Reshaping a minibinder against a polyhydroxyalkanoic acid system protein

The surface this binder covers is a largely nonpolar stretch of helix, rich in methionine and bordered by charged residues, together with neighboring tyrosines and a short serine-glycine loop. It belongs to a polyhydroxyalkanoic acid system protein from Pseudomonadota, and the binder is a 90-residue minibinder with four helices.

Target sequence: MSNIHINYPMPCSLEQSKEVIQELLNDLAEKYYIHHHAIGENHYQLKGSGIKGEVKLDHQELIVTAQLNLMMMAFKPIIEKEIHNQLDKSFAHLS

Starting binder: DNSSSREEEKAIFRQFKEAVRRAKENGSPEDFIRSAIRILRQSKSEEIRKDAPMYAAFFELIRRNADDPDLWDILEAELDAYEAELEEED

Predicted complex (target, then binder):
Amino acid sequence: MSNIHINYPMPCSLEQSKEVIQELLNDLAEKYYIHHHAIGENHYQLKGSGIKGEVKLDHQELIVTAQLNLMMMAFKPIIEKEIHNQLDKSFAHLS
Amino acid sequence: DNSSSREEEKAIFRQFKEAVRRAKENGSPEDFIRSAIRILRQSKSEEIRKDAPMYAAFFELIRRNADDPDLWDILEAELDAYEAELEEED
């Protein structure tokens, strides 16, 4: 069962969606040490200490899921809020 | 062992819950961060030493959002929900 599940609408071009995904992935790696690697087209696995997740684009919807260990559960709401904030920033930058 | 780990998890969540309650009452993210550091050190994990930069980043995130009263309420609710899941399975 995923502790985090975010569906973020991407009413924009595929190229713009790829930019948003890459910005999110880079931000997670640089700021929070959550690393990524591609496991398919527009589909990435996330890995951090106590965090395992995925980011994928499915039918103009960006889906972010993650499972958190015991320690990271205390930070769940702030992690969700930060992911939303990063996506909001990236999407606003496109306009 | 499973029962020992489960009691330890409950104790950890109760400690985090109390830290959130204090931070909510005092509006002090430093009280929460100090408590969280103490709780993480008590877990005696090599993970803590290896993951210190990650935890520092999350502590800064909490500090940036400390003025949002919804943060503390949401944190408390999530900890309550997960603690309830740990109580006992049917």

All structures and outcomes here are computed, and none has been checked by experiment. Each variant makes one or more swaps in the working design, the best so far, and is compared with it.

The first variant pairs D51K in binder helix 3 with L71W in helix 4, and is predicted to weaken binding. Asp51 hydrogen bonds to the target's Ser49, while Leu71 only grazes the target's Ile78. The variant has no reliable placement, and either the charge reversal or the bulky tryptophan could be responsible.

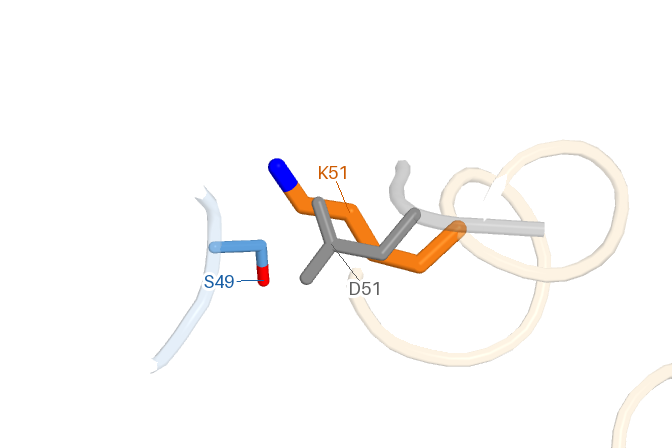
D51K beside the target's Ser49, with the old side chain in gray, the new one in orange and target residues in blue. Only one of the repeated predictions is pictured each time, with dashes for its possible hydrogen bonds; some don't hold up in repeat predictions, and the text doesn't count them.

F16E in helix 1, combined with F58A in helix 3, comes out behind in the prediction. Phe16 rests against the target's Ala74, and Phe58 sits among its Tyr32, Ile51, Met72, Phe75 and Ile79. Adding charge at one nonpolar contact and removing a ring from another could both contribute to the loss of a dependable pose.

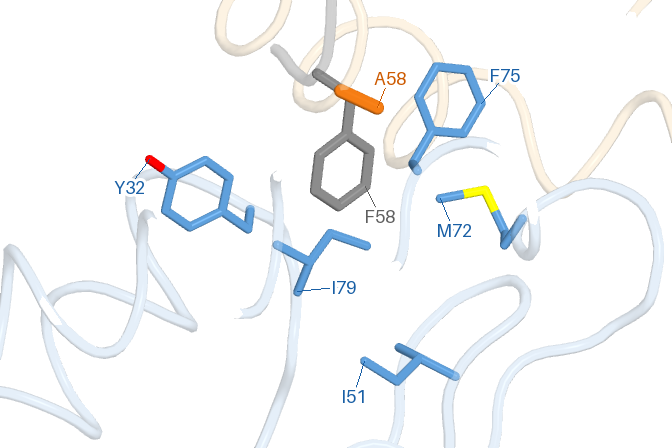
F58A with target residues Tyr32, Ile51, Met72, Phe75 and Ile79.

I62A, in helix 3, is predicted to be deleterious. Isoleucine here covers the target's Phe75 and Ile78, and with alanine the complex becomes uncertain. A methyl group is probably too short to shield those hydrophobic side chains.

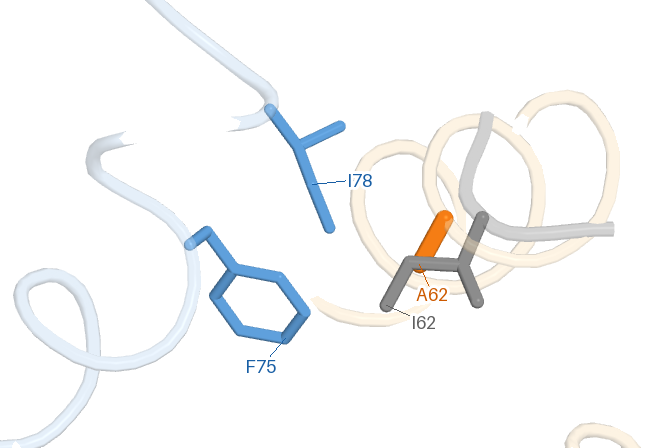
I62A with the target's Phe75 and Ile78.

With L71E and I74V, both in helix 4, the binder is less likely to bind, by the model. Glutamate introduces charge near the target's Ile78, and valine shortens a side chain that meets its Pro77. No clear pose emerges, and the two effects cannot be separated.

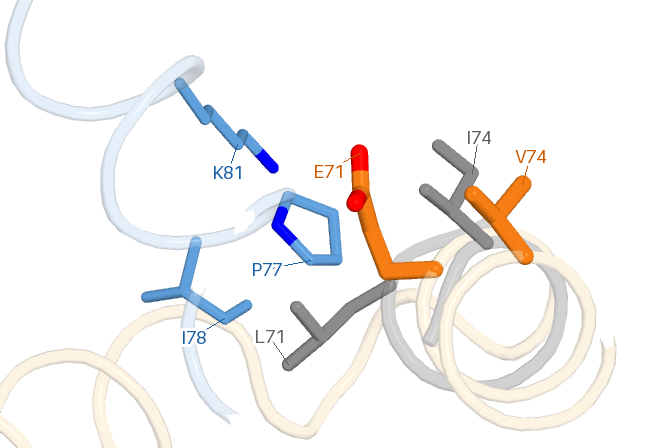
L71E and I74V with the target's Pro77, Ile78 and Lys81.

L79A, further along helix 4, is predicted to impair binding. Leu79 lies against the target's Ala74, and the variant cannot be placed with confidence. Because the target residue is so small, the binder may have to supply the bulk that closes the gap.

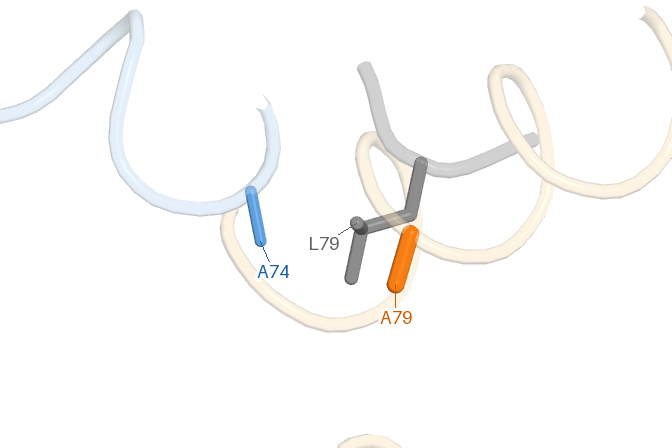
L79A opposite the target's Ala74.

Y82I, also in helix 4, is predicted to be neutral. Isoleucine keeps tyrosine's contact with the target's Met73, suggesting that the ring is dispensable. The binder's Leu86 reaches the target's Leu70, but Ile12 and Phe13 leave that residue, and Phe16 leaves the target's Ala74. The working design keeps its tyrosine.

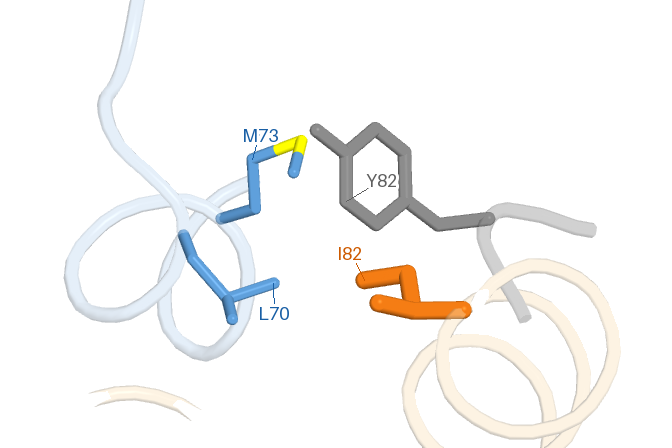
Y82I with the target's Leu70 and Met73.

The helix 4 swap E78P comes out behind in the prediction. Glu78 lies along the target's Lys76 and Pro77, forming a salt bridge with the lysine. Proline removes that charge and also lacks the backbone NH that a helix needs, either of which might explain why the pose becomes unreliable.

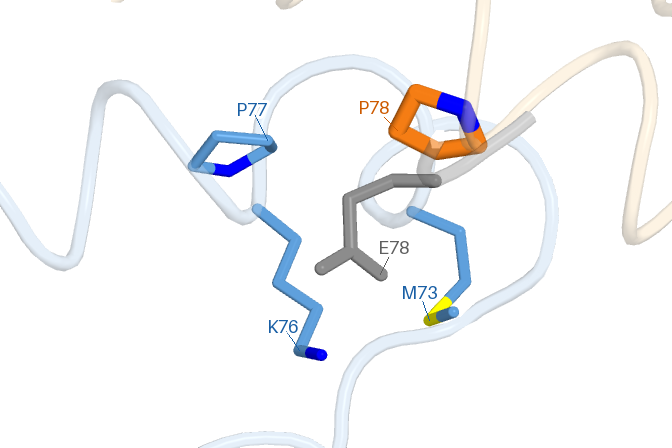
E78P with the target's Met73, Lys76 and Pro77.

N65H, in helix 3, is predicted to weaken binding. Asn65 touches the target's Ile78 and hydrogen bonds to its Lys81. Histidine's larger ring may not reproduce that geometry, although the model offers no trustworthy pose in which to check.

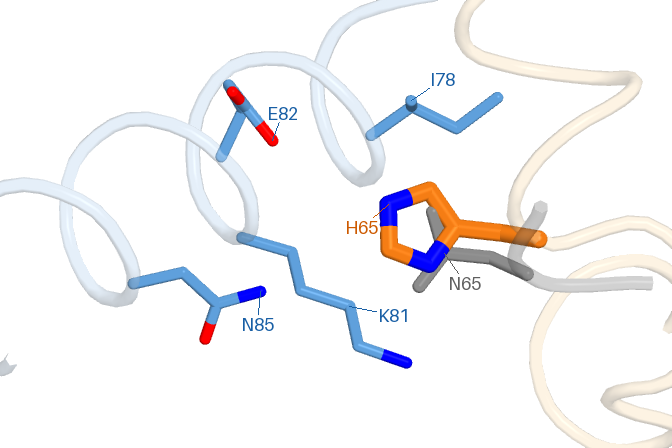
N65H with the target's Ile78, Lys81, Glu82 and Asn85.

D51T, in helix 3, leaves predicted binding about the same. Threonine stays against the target's Ser49 without aspartate's hydrogen bond, and the binder's Ile12 loses touch with the target's Leu70. That hydrogen bond appears to matter little, and the swap is not adopted.

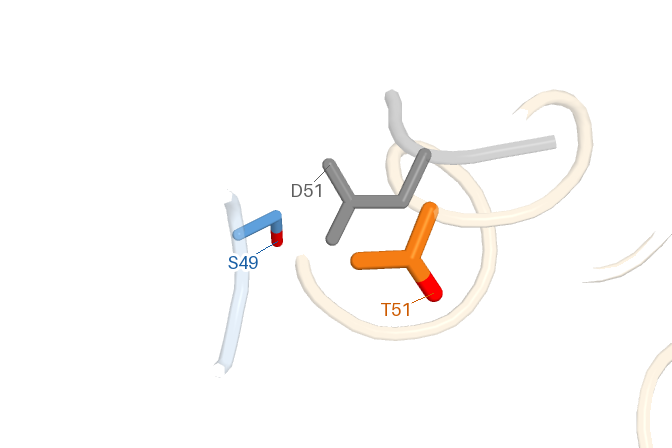
D51T beside the target's Ser49.

L61K, in the same helix, makes binding less likely, by the model. Leu61 spans the target's Tyr32, Ile78 and Glu82. Lysine could in principle pair with the glutamate, but no dependable pose results, suggesting that nonpolar cover for the other two matters more.

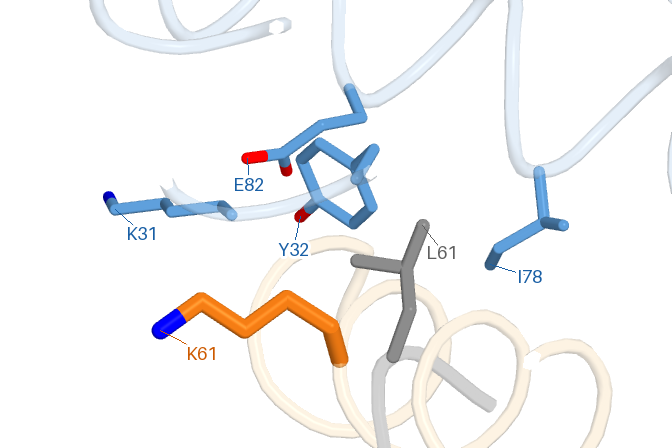
L61K laid onto the earlier design's pose, with the target's Lys31, Tyr32, Ile78 and Glu82.

I74A, in helix 4, is predicted to strengthen binding. Alanine still meets the target's Pro77, and the binder's Phe32 now reaches the target's Phe75. Less bulk may let the helices settle closer. Valine here was tested only alongside L71E, so that variant says little about size. I74A enters the working design.

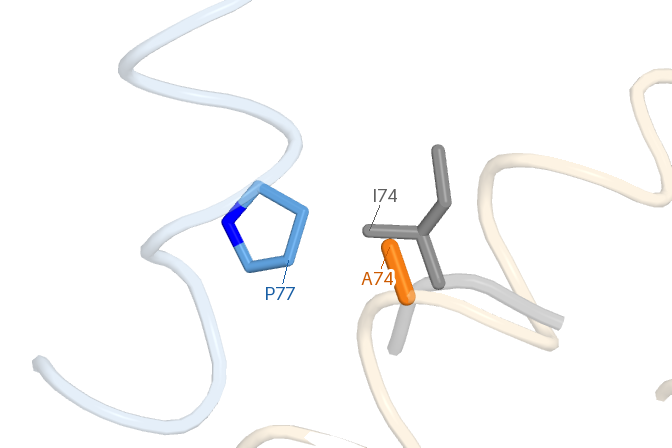
I74A against the target's Pro77.

K44F, in the loop after helix 2, together with E78N in helix 4, comes out ahead in the prediction. Lys44 has no consistent partner, whereas phenylalanine lies against the target's Leu70 and Met71, extending the hydrophobic interface. Asn78 still contacts the target's Lys76 and Pro77, but exchanges the salt bridge for a hydrogen bond to the backbone of its Met73. Neither swap can be credited alone, and both are carried forward.

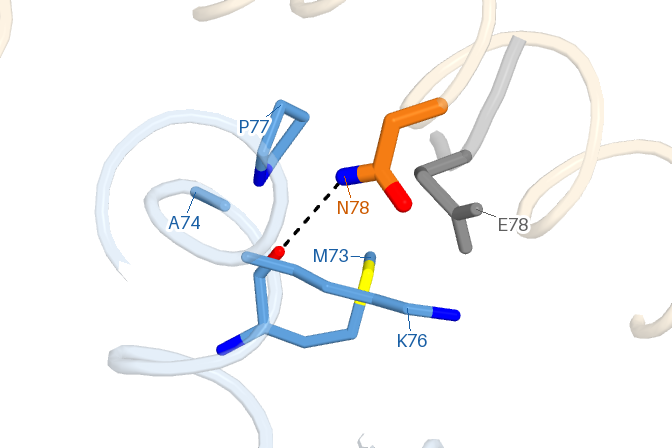
E78N with the target's Met73, Ala74, Lys76 and Pro77.

F13V, in helix 1, is predicted to be beneficial. Phenylalanine presses against the target's Leu70 and Met73, while valine only brushes them, and the binder's Leu79 gains contact with Met73. The ring may have been crowding this patch, though the contacts do not establish that. Val13 is kept.

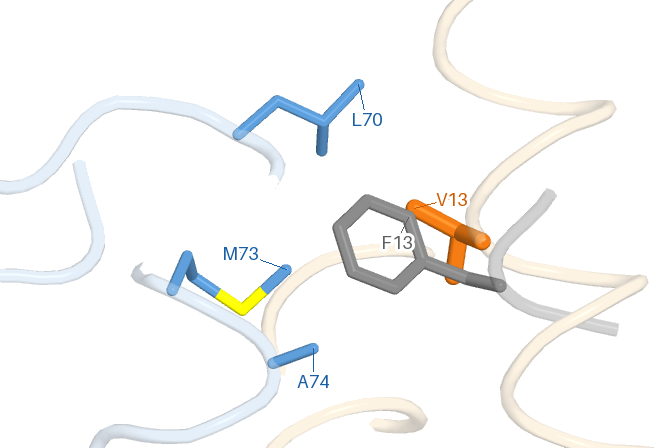
F13V with the target's Leu70, Met73 and Ala74.

M54G, in helix 3, is predicted to improve binding. Methionine contacts the target's Ser49 and Met72, whereas glycine merely skims its Tyr32, Tyr33 and Ser49. The binder's Tyr55 now reaches Ser49, Asp51 shifts its hydrogen bond to that serine's backbone, and Ala36 meets the target's Phe75. Glycine usually costs helix stability, but here it seems to permit a closer approach. It joins the working design.

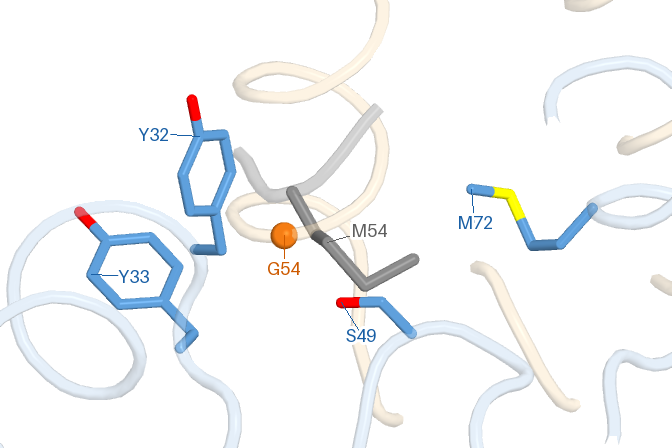
M54G with the target's Tyr32, Tyr33, Ser49 and Met72.

F58G, one turn further on, is predicted to be strongly deleterious. In the working design, Phe58 fills a pocket formed by the target's Tyr32, Ile34, Ser49, Ile51, Met72, Phe75 and Ile79. Glycine retains only a faint touch on Phe75, which the binder's Ala36 no longer reaches. The emptied pocket is the likely cause, consistent with the earlier variant containing F58A.

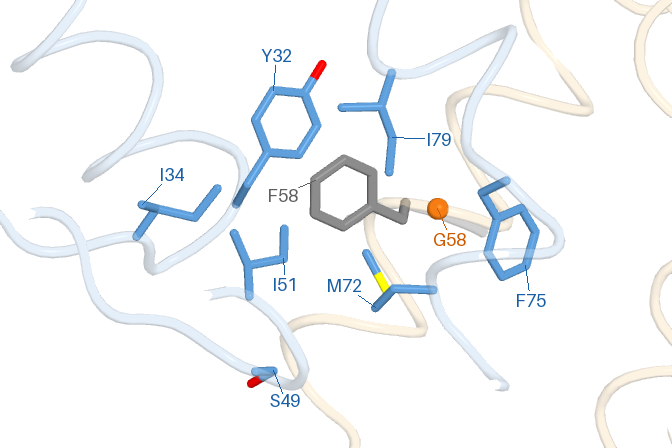
F58G with the target's Tyr32, Ile34, Ser49, Ile51, Met72, Phe75 and Ile79.

F58G combined with N65Y, both in helix 3, comes out far behind in the prediction. Tyr65 lies against the target's Ile78 and Lys81, replacing asparagine's hydrogen bond to Lys81 with bonds to Glu82 and Asn85. The binder's Arg64 also forms a salt bridge with Glu82. These polar gains apparently cannot offset the vacant pocket, and the value of N65Y alone remains unknown.

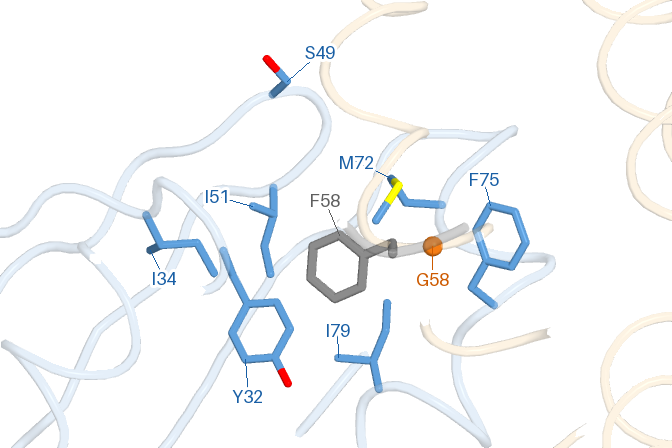
F58G amid the target's Tyr32, Ile34, Ser49, Ile51, Met72, Phe75 and Ile79.

The best design carries F13V, K44F, M54G, I74A and E78N. It has a confidently modelled interface and is predicted to bind far better than the starting binder.

Final binder: DNSSSREEEKAIVRQFKEAVRRAKENGSPEDFIRSAIRILRQSFSEEIRKDAPGYAAFFELIRRNADDPDLWDALEANLDAYEAELEEED

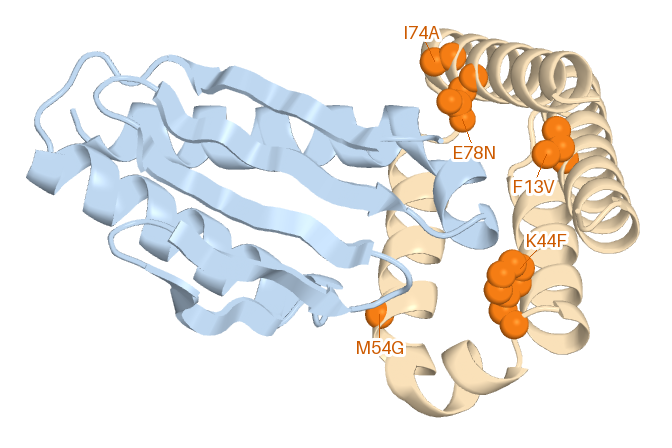
The final complex, with the target in pale blue, the binder in pale orange and side chains that differ from the start as orange spheres.

Against this target, the predictions favor a hydrophobic center, with a large nonpolar side chain such as phenylalanine at binder position 58 filling the pocket between the target's Tyr32, Met72 and Phe75. The binder's Leu61 and Ile62 cover the target's Ile78, and Leu79 meets its Ala74. At the margins, the model favors the binder's Asn65 over histidine beside the target's Lys81 and, as a pair, Phe44 over the target's Leu70 and Met71 with Asn78 bonding to the target's backbone.

Around that center, the predictions favor less bulk: valine at binder position 13, glycine at 54 and alanine at 74. Positions 51 and 82 tolerate threonine and isoleucine, respectively. They argue against cutting back the side chains at 58, 62 or 79, placing lysine at 61, or putting proline into the helix at 78.